The target was the transposase IS204/IS1001/IS1096/IS1165 zinc-finger domain-containing protein from Kocuria.

Target sequence: MSHAICAPACALFDLPDVHVLAVERGPGSFTLVVETVPSLVGCPGCGVLATGHGRRKVLLHDLPCAGVPVRVVWRKRVHRCQEDTCEVTTFSQIHQLAAPRGKLTTRAISWAVTQLRSHDIAVSALADMLAGRLEHRLARRRPGH

Starting binder: NNFDLFEGLSDEEWIEVYEILKEQAEENGISVEDMQLAFIMYVLEQQGIDYDYTLEELKEMARKSVEYGEELAKQQ

Here is the predicted structure of the unmutated complex.
């Protein structure tokens, strides 16, 4: 599948320090398998340069591409502290792709906040619908006919 | 399980989001928590996130998010 399917997917290909390893088209979503380029990394516990220690898969949701959901499988690098006295043994790579515990890419979060700031979306209309759903749920407890 | 869909926002951004949601909640005559819930559901829908959360889990996520943003705003 081509990296030129839509602008969000193409932008991920163009990000510095992000390597797209695979693009998989499923029945209703795109999945991008990525790695980020390593950098010199000091141990967060002692500051001594750490060594590589494999990868861990992290699932993220990114911006949709022409209405199609985009998932990102980040093969996140793990590092090892080599200092015998340090309480840290391993730790994961940090990169602007997503926050350490994040479920969305940083840009997907930024997009969401921008929607909220601009008031261009019908968030207030969604709030009205949610309020109506709560009322409908209560009304459905009434005896049926 | 302590899920936060917006993990990665700065403290300043959390305060801003809270203030906007508070204003919109007033405009819609609903709680800030319900407005936060609506925003979470909007993001999940627009980004096509296939989730297996109950309504109660989403409500708890919204409550915790509002509580965090409100606490940060009080420290300003």
């Amino acid at each position: 599948m081509s990296h030129a399917i839509c602008a969000p997917a193409c932008a991920l290909f163009d990000l510095p320090d992000v390597h797209v390893l695979a693009v998989e088209r499923g029945p209703g979503s795109f999945t991008l398998v990525v790695e980020t380029v390593p950098s010199l990394v000091g141990c967060p516990g002692c500051g001594v340069l750490a060594t590589g220690h494999g990868r861990r898969k992290v699932l993220l949701h990114d911006l949709p591409c022409a209405g199609v959901p985009v998932r990102v499988v980040w093969r996140k690098r793990v590092h090892r502290c080599q200092e015998d006295t340090c309480e840290v043994t391993t730790f994961s790579q940090i990169h602007q792709l997503a926050a350490p515990r994040g479920k969305l890419t940083t840009r997907a979060i930024s997009w969401a906040v921008t929607q909220l700031r601009s008031h261009d979306i019908a968030v207030s209309a969604l709030a009205d619908m949610l309020a109506g759903r709560l009322e409908h749920r209560l009304a459905r407890r009434r005896p049926g006919h | 399980n302590n899920f936060d869909l917006f993990e990665g926002l700065s403290d300043e951004e959390w305060i801003e989001v809270y203030e906007i949601l508070k204003e919109q909640a007033e405009e819609n005559g609903i709680s800030v928590e319900d407005m936060q819930l609506a925003f979470i559901m909007y993001v999940l829908e627009q980004q096509g996130i296939d989730y297996d959360y109950t309504l109660e889990e989403l409500k708890e996520m919204a409550r915790k998010s509002v509580e965090y943003g409100e606490e940060l705003a009080k420290q300003q």

All structures and binding outcomes below came from computation, and none was measured.

## Variant 1: Gln46Lys

Gln46, in the binder's second helix, rested against target Trp111. Introducing Gln46Lys gave tighter predicted binding, and the variant became the current lead. Lys46 kept that contact, while binder Tyr42 lost target Leu126. Lysine's long chain and positive charge may suit the aromatic ring, though no new contact explained the gain.

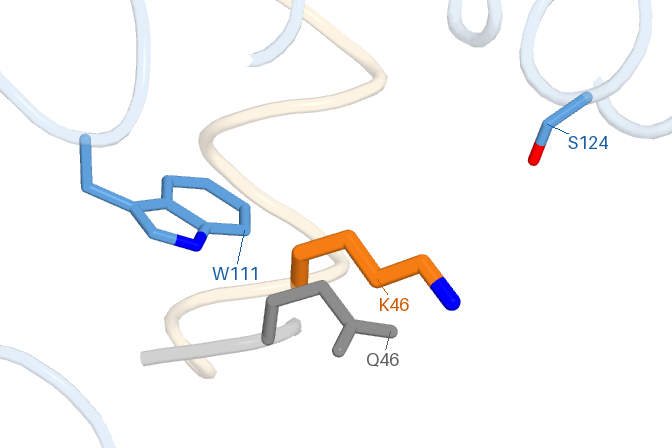
Gln46Lys with target Trp111 and Ser124, showing the old side chain in gray, the new one in orange and target residues in blue. Dashes in these pictures mark polar contacts in a single prediction; a bond that most other predictions lack is treated as absent in the text.

## Variant 2: Ile49Pro

Ile49, in the loop after the second helix, lay against target His61. Ile49Pro was predicted to make the binder much worse than the current lead. No reliable pose emerged. Proline restricts the backbone and lacks an amide hydrogen, so it may have distorted the loop.

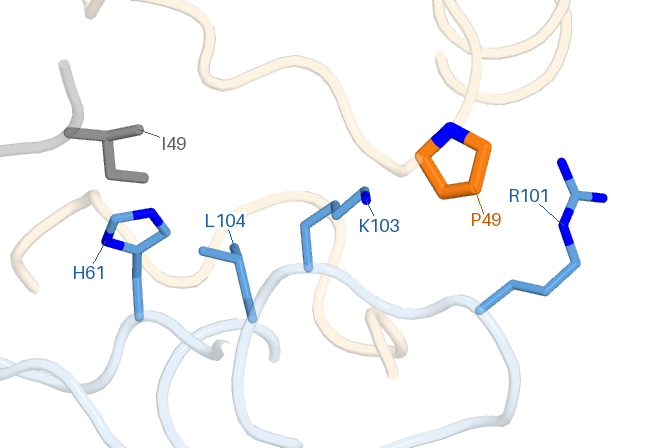
Ile49Pro laid onto the earlier design's pose, with target His61, Arg101, Lys103 and Leu104.

## Variant 3: Tyr51Glu

Tyr51, in the same loop, only grazed target Arg141. In the Tyr51Glu variant, the modelled interaction was strengthened, and the edit joined Gln46Lys in the current lead. Glu51 packed against target His61 and hydrogen-bonded to it, which probably outweighed binder Phe3 losing target Lys103.

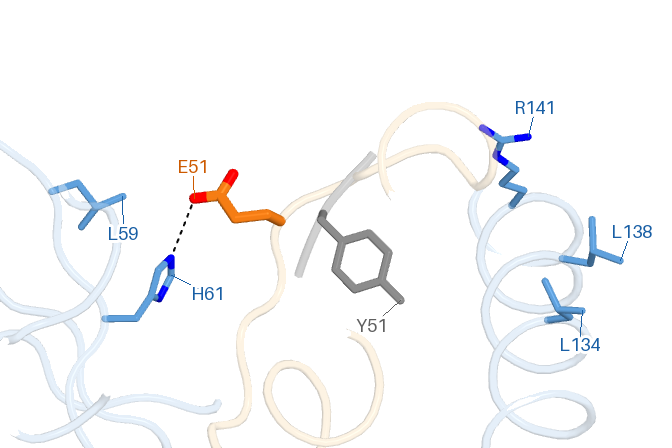
Tyr51Glu with target Leu59, His61, Leu134, Leu138 and Arg141.

## Variant 4: Ile49Met

Ile49Met replaced the branched side chain touching target His61 with a flexible one. Predicted binding loosened, and the edit was dropped. Met49 still met His61, but binder Glu51 lost its hydrogen bond there, and binder Gln47 lost both target Trp111 and its hydrogen bond to the target's Ala108 backbone. The cost seemed to lie with these neighbors.

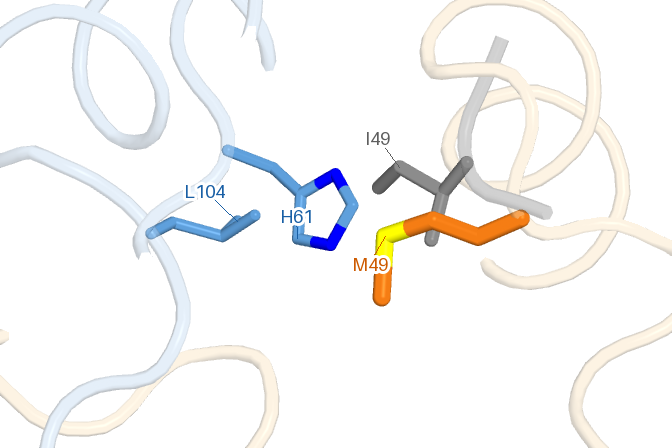
Ile49Met with target His61 and Leu104.

## Variant 5: Glu13Tyr

Glu13, in the first helix, had no stable contact with the target. Glu13Tyr made the binder far worse in the prediction. Tyr13 reached target Ile109 and Val113, but the pose shifted, separating binder Leu5 from target Leu104 and binder Val43 from target Ala112. The ring may have gained its contacts by displacing the binder.

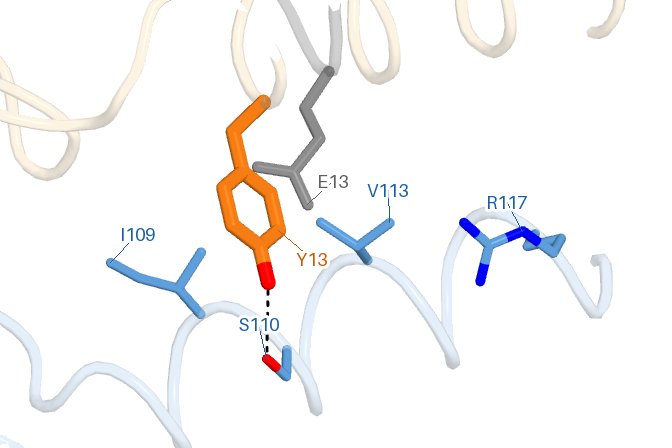
Glu13Tyr with target Ile109, Ser110, Val113 and Arg117.

## Variant 6: Gly8Met

Gly8, in the binder's N-terminal loop, brushed target Ala99. In the Gly8Met variant, the computed interaction was greatly weakened, with no dependable pose. The loop may have needed a backbone shape that glycine adopts easily, or lacked room for a side chain.

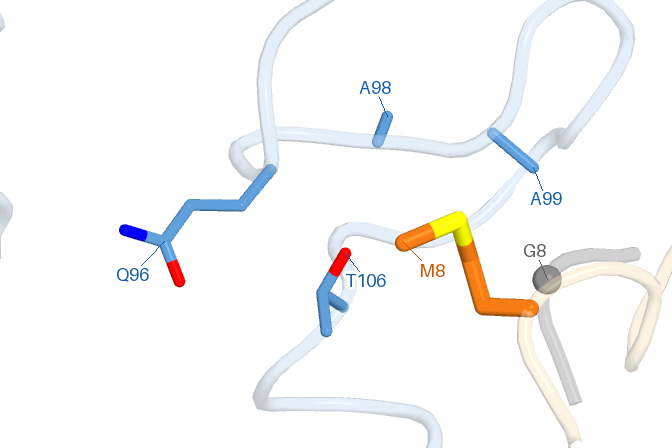
Gly8Met with target Gln96, Ala98, Ala99 and Thr106.

## Variant 7: Gly8Tyr

Gly8Tyr put an aromatic ring at the same position beside target Ala99. With it came much looser predicted binding, and the pose was again uncertain. Similar results from a flexible chain and a ring suggested that losing glycine was the problem, although both replacements were large.

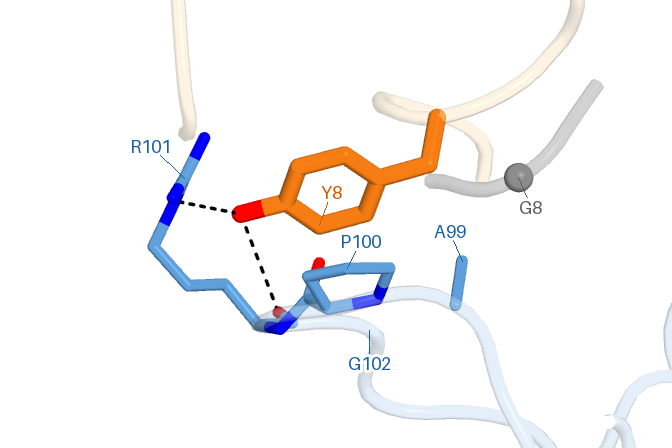
Gly8Tyr with target Ala99, Pro100, Arg101 and Gly102.

## Variant 8: Asp52Asn

Asp52, in the loop after the second helix, made no lasting target contact. Asp52Asn left the binder's predicted affinity about the same and was not kept. Asn52 also stayed free of the target, while the pose shifted and binder Gln24 met target His119. The negative charge appeared dispensable here.

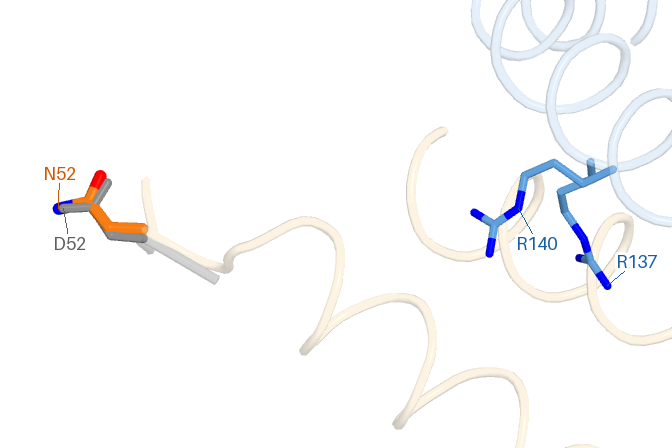
Asp52Asn with target Arg137 and Arg140.

## Variant 9: Gly48Met

Gly48, just past the second helix, lightly touched target Pro69. In the Gly48Met variant, the predicted interaction was much weaker, and the binder could not be placed reliably. Glycine often ends a helix with backbone angles that other residues resist, and it may have done so here.

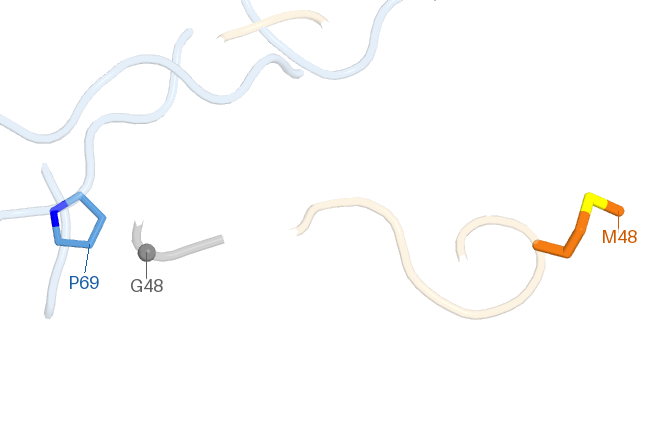
Gly48Met laid onto the earlier design's pose, with target Pro69.

## Variant 10: Asp52Leu

Asp52Leu placed a hydrophobic side chain where aspartate had no steady partner on the target. Modelled binding became far looser. Leu52 only skimmed target His61. Binder Gln47 lost target Ala108 and Trp111, and binder Glu51 lost its hydrogen bond to His61. Since asparagine was tolerated, the loop probably relied on a small polar residue here.

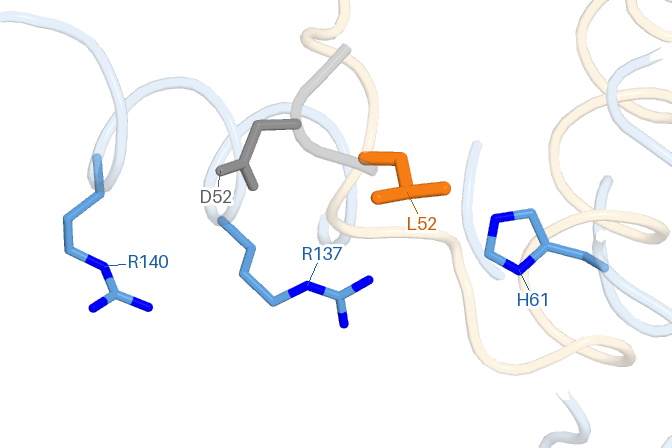
Asp52Leu with target His61, Arg137 and Arg140.

## Variant 11: Asp50Asn

Asp50, in the same loop, made marginal contact with target His61. Asp50Asn was predicted to make the binder much worse. Asn50 had no steady target contact, and the hydrogen bonds from binder Gln47 to target Ala108 and binder Glu51 to His61 disappeared. The charge may have organized the loop or attracted nearby target arginines, though the contacts did not establish either.

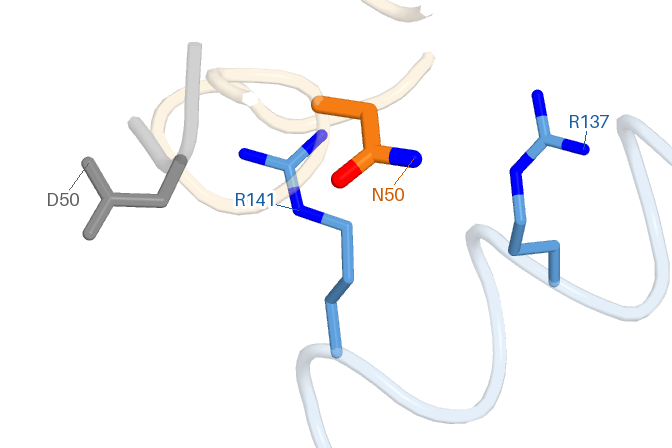
Asp50Asn with target Arg137 and Arg141, the old binder laid onto the new pose.

## Variant 12: Ile20Tyr

Ile20, in the first helix, packed against target Leu116 and Arg117. In the Ile20Tyr variant, the computed interaction was sharply weakened. Tyr20 kept Leu116, left Arg117, and both touched and hydrogen-bonded to target His119. The new bond apparently could not compensate for the fit of the smaller aliphatic side chain.

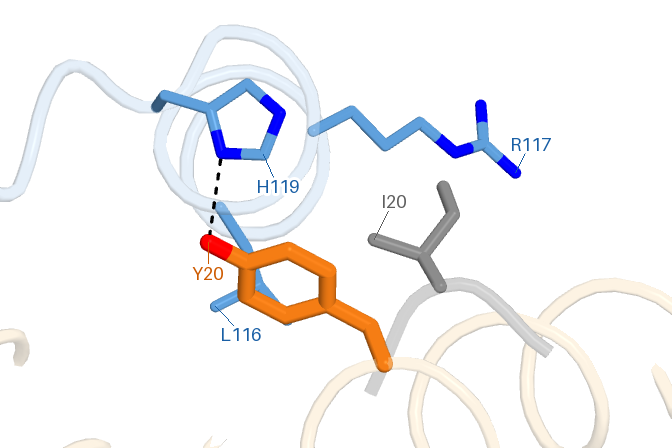
Ile20Tyr with target Leu116, Arg117 and His119.

## Variant 13: Tyr42Trp

Tyr42, in the second helix, lay against target Trp111 and Gln115. Introducing Tyr42Trp gave far looser predicted binding. Trp42 kept both partners and added target Ile121 and Ala125. However, binder Val43 lost target Ala112, binder Gln47 lost Trp111, and binder Glu51 lost its hydrogen bond to target His61. The larger ring probably pushed its neighbors out of place.

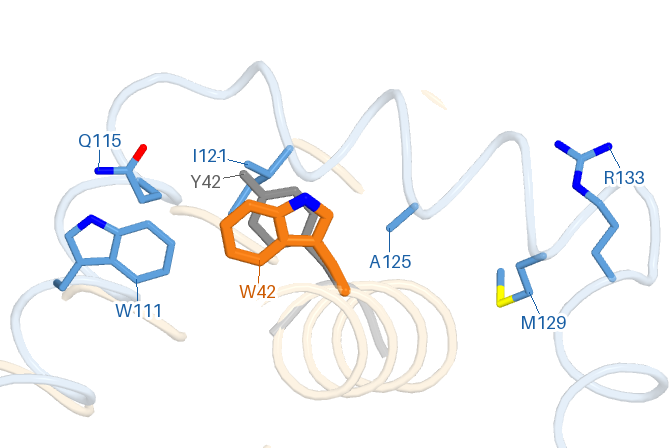
Tyr42Trp with target Trp111, Gln115, Ile121, Ala125, Met129 and Arg133.

## Variant 14: Gln47Leu

Gln47, at the end of the second helix, touched target Leu63, Pro64 and Trp111 and hydrogen-bonded to the target's Ala108 backbone. Gln47Leu made the binder better in the prediction and was added to the current lead. In a shifted pose, Leu47 sat among target Leu63, Leu104 and Trp111, while binder Val43 lost target Ala112. Filling this hydrophobic site was probably worth more than the hydrogen bond.

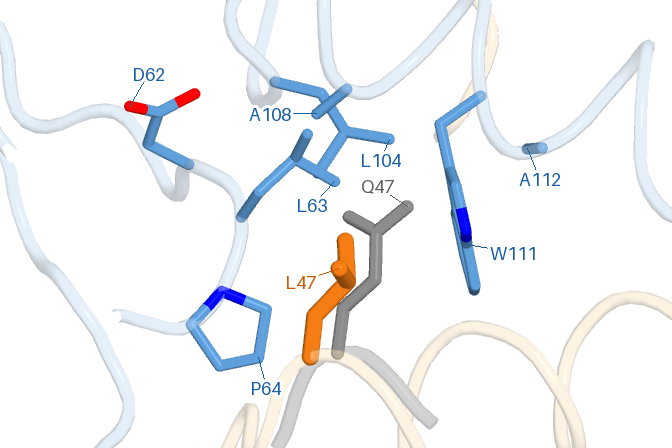
Gln47Leu with target Asp62, Leu63, Pro64, Leu104, Ala108, Trp111 and Ala112.

## Variant 15: Gly48Ala

Gly48Ala added only a methyl group to the glycine that grazed target Pro69. The modelled interaction was greatly weakened, and no trustworthy pose was found. Alanine fared as poorly as methionine, which pointed to a backbone requirement or a very tight space.

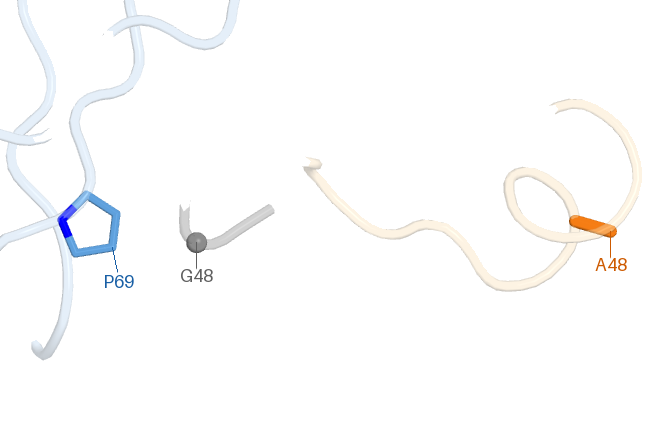
Gly48Ala laid onto the earlier design's pose, with target Pro69.

## Variant 16: Ile49Met

Ile49Met changed the residue against target His61 again, now in a current lead carrying Leu47. Predicted binding held roughly steady, and the edit was not kept. The pose shifted, and Met49 touched target His61 and Leu104. Binder Ala38, Tyr42 and Val43 gained target Leu126, Trp111 and Ala112, respectively, while binder Leu47 lost Trp111. Methionine may have cost less this time because there was no Gln47 hydrogen bond to disturb.

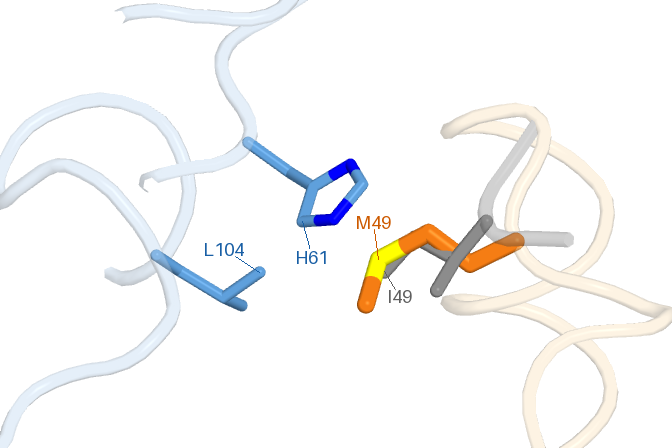
Ile49Met in the Leu47 background, with target His61 and Leu104.

## Variant 17: Glu7Lys

Glu7, in the N-terminal loop, rested on target Arg101 and Gly102. With Glu7Lys, the binder was predicted to bind about as well as before, so the current lead stayed. Lys7 kept both contacts despite bringing a like charge near Arg101. Binder Gln24 gained a hydrogen bond to target His119, and binder Tyr42 met target Trp111. Either charge seemed to matter little here, or these gains offset the repulsion.

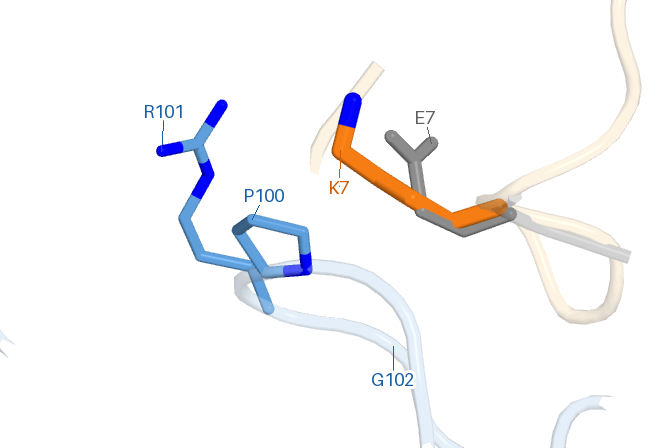
Glu7Lys with target Pro100, Arg101 and Gly102.

## What the predictions favored

The best design was Gln46Lys + Gln47Leu + Tyr51Glu. It had a confidently modelled interface and far better predicted binding than the start.

Final binder: NNFDLFEGLSDEEWIEVYEILKEQAEENGISVEDMQLAFIMYVLEKLGIDEDYTLEELKEMARKSVEYGEELAKQQ

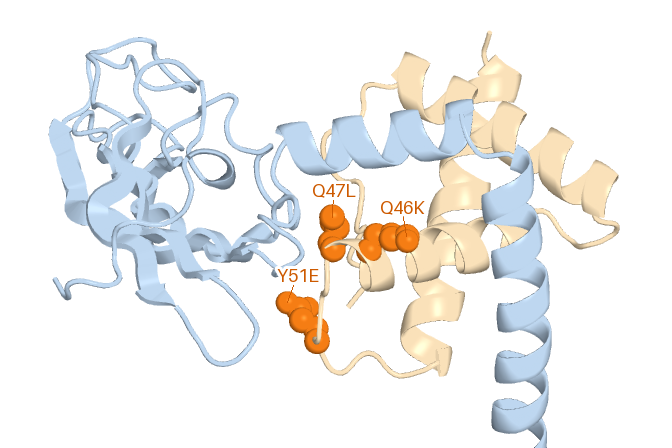
The final complex, with the target in pale blue, the binder in pale orange and side chains that differ from the start as orange spheres.

The predictions favored a largely hydrophobic binding face. Binder Val17, Ile20, Leu21 and Phe39 gathered around target Leu116, while binder Met35, Leu37, Ala38, Met41 and Leu55 covered the target surface from Val123 to Leu134. Binder Leu5 and Leu9 met target Leu104 and Ile109. Polar support came from a salt bridge between binder Glu16 and target Arg117, and from hydrogen bonds linking binder Gln24, Asn28 and Tyr42 to target Asp120, Ser124 and Gln115, respectively. Of these positions, only 20 and 42 were edited.

The predicted gains came at the end of the second helix and in the following loop. They favored lysine at binder position 46 against target Trp111, and leucine at 47 among target Leu63, Leu104 and Trp111. They also favored glutamate at 51, although its hydrogen bond to target His61 was not evident in the final model. The binder's loops did best with glycine at 8 and 48, isoleucine at 49, aspartate at 50 and a small polar residue at 52, while position 7 accepted either charge. The predictions disfavored proline at 49, leucine at 52, and bulkier aromatic side chains at 13, 20 and 42, even when those rings reached new target residues.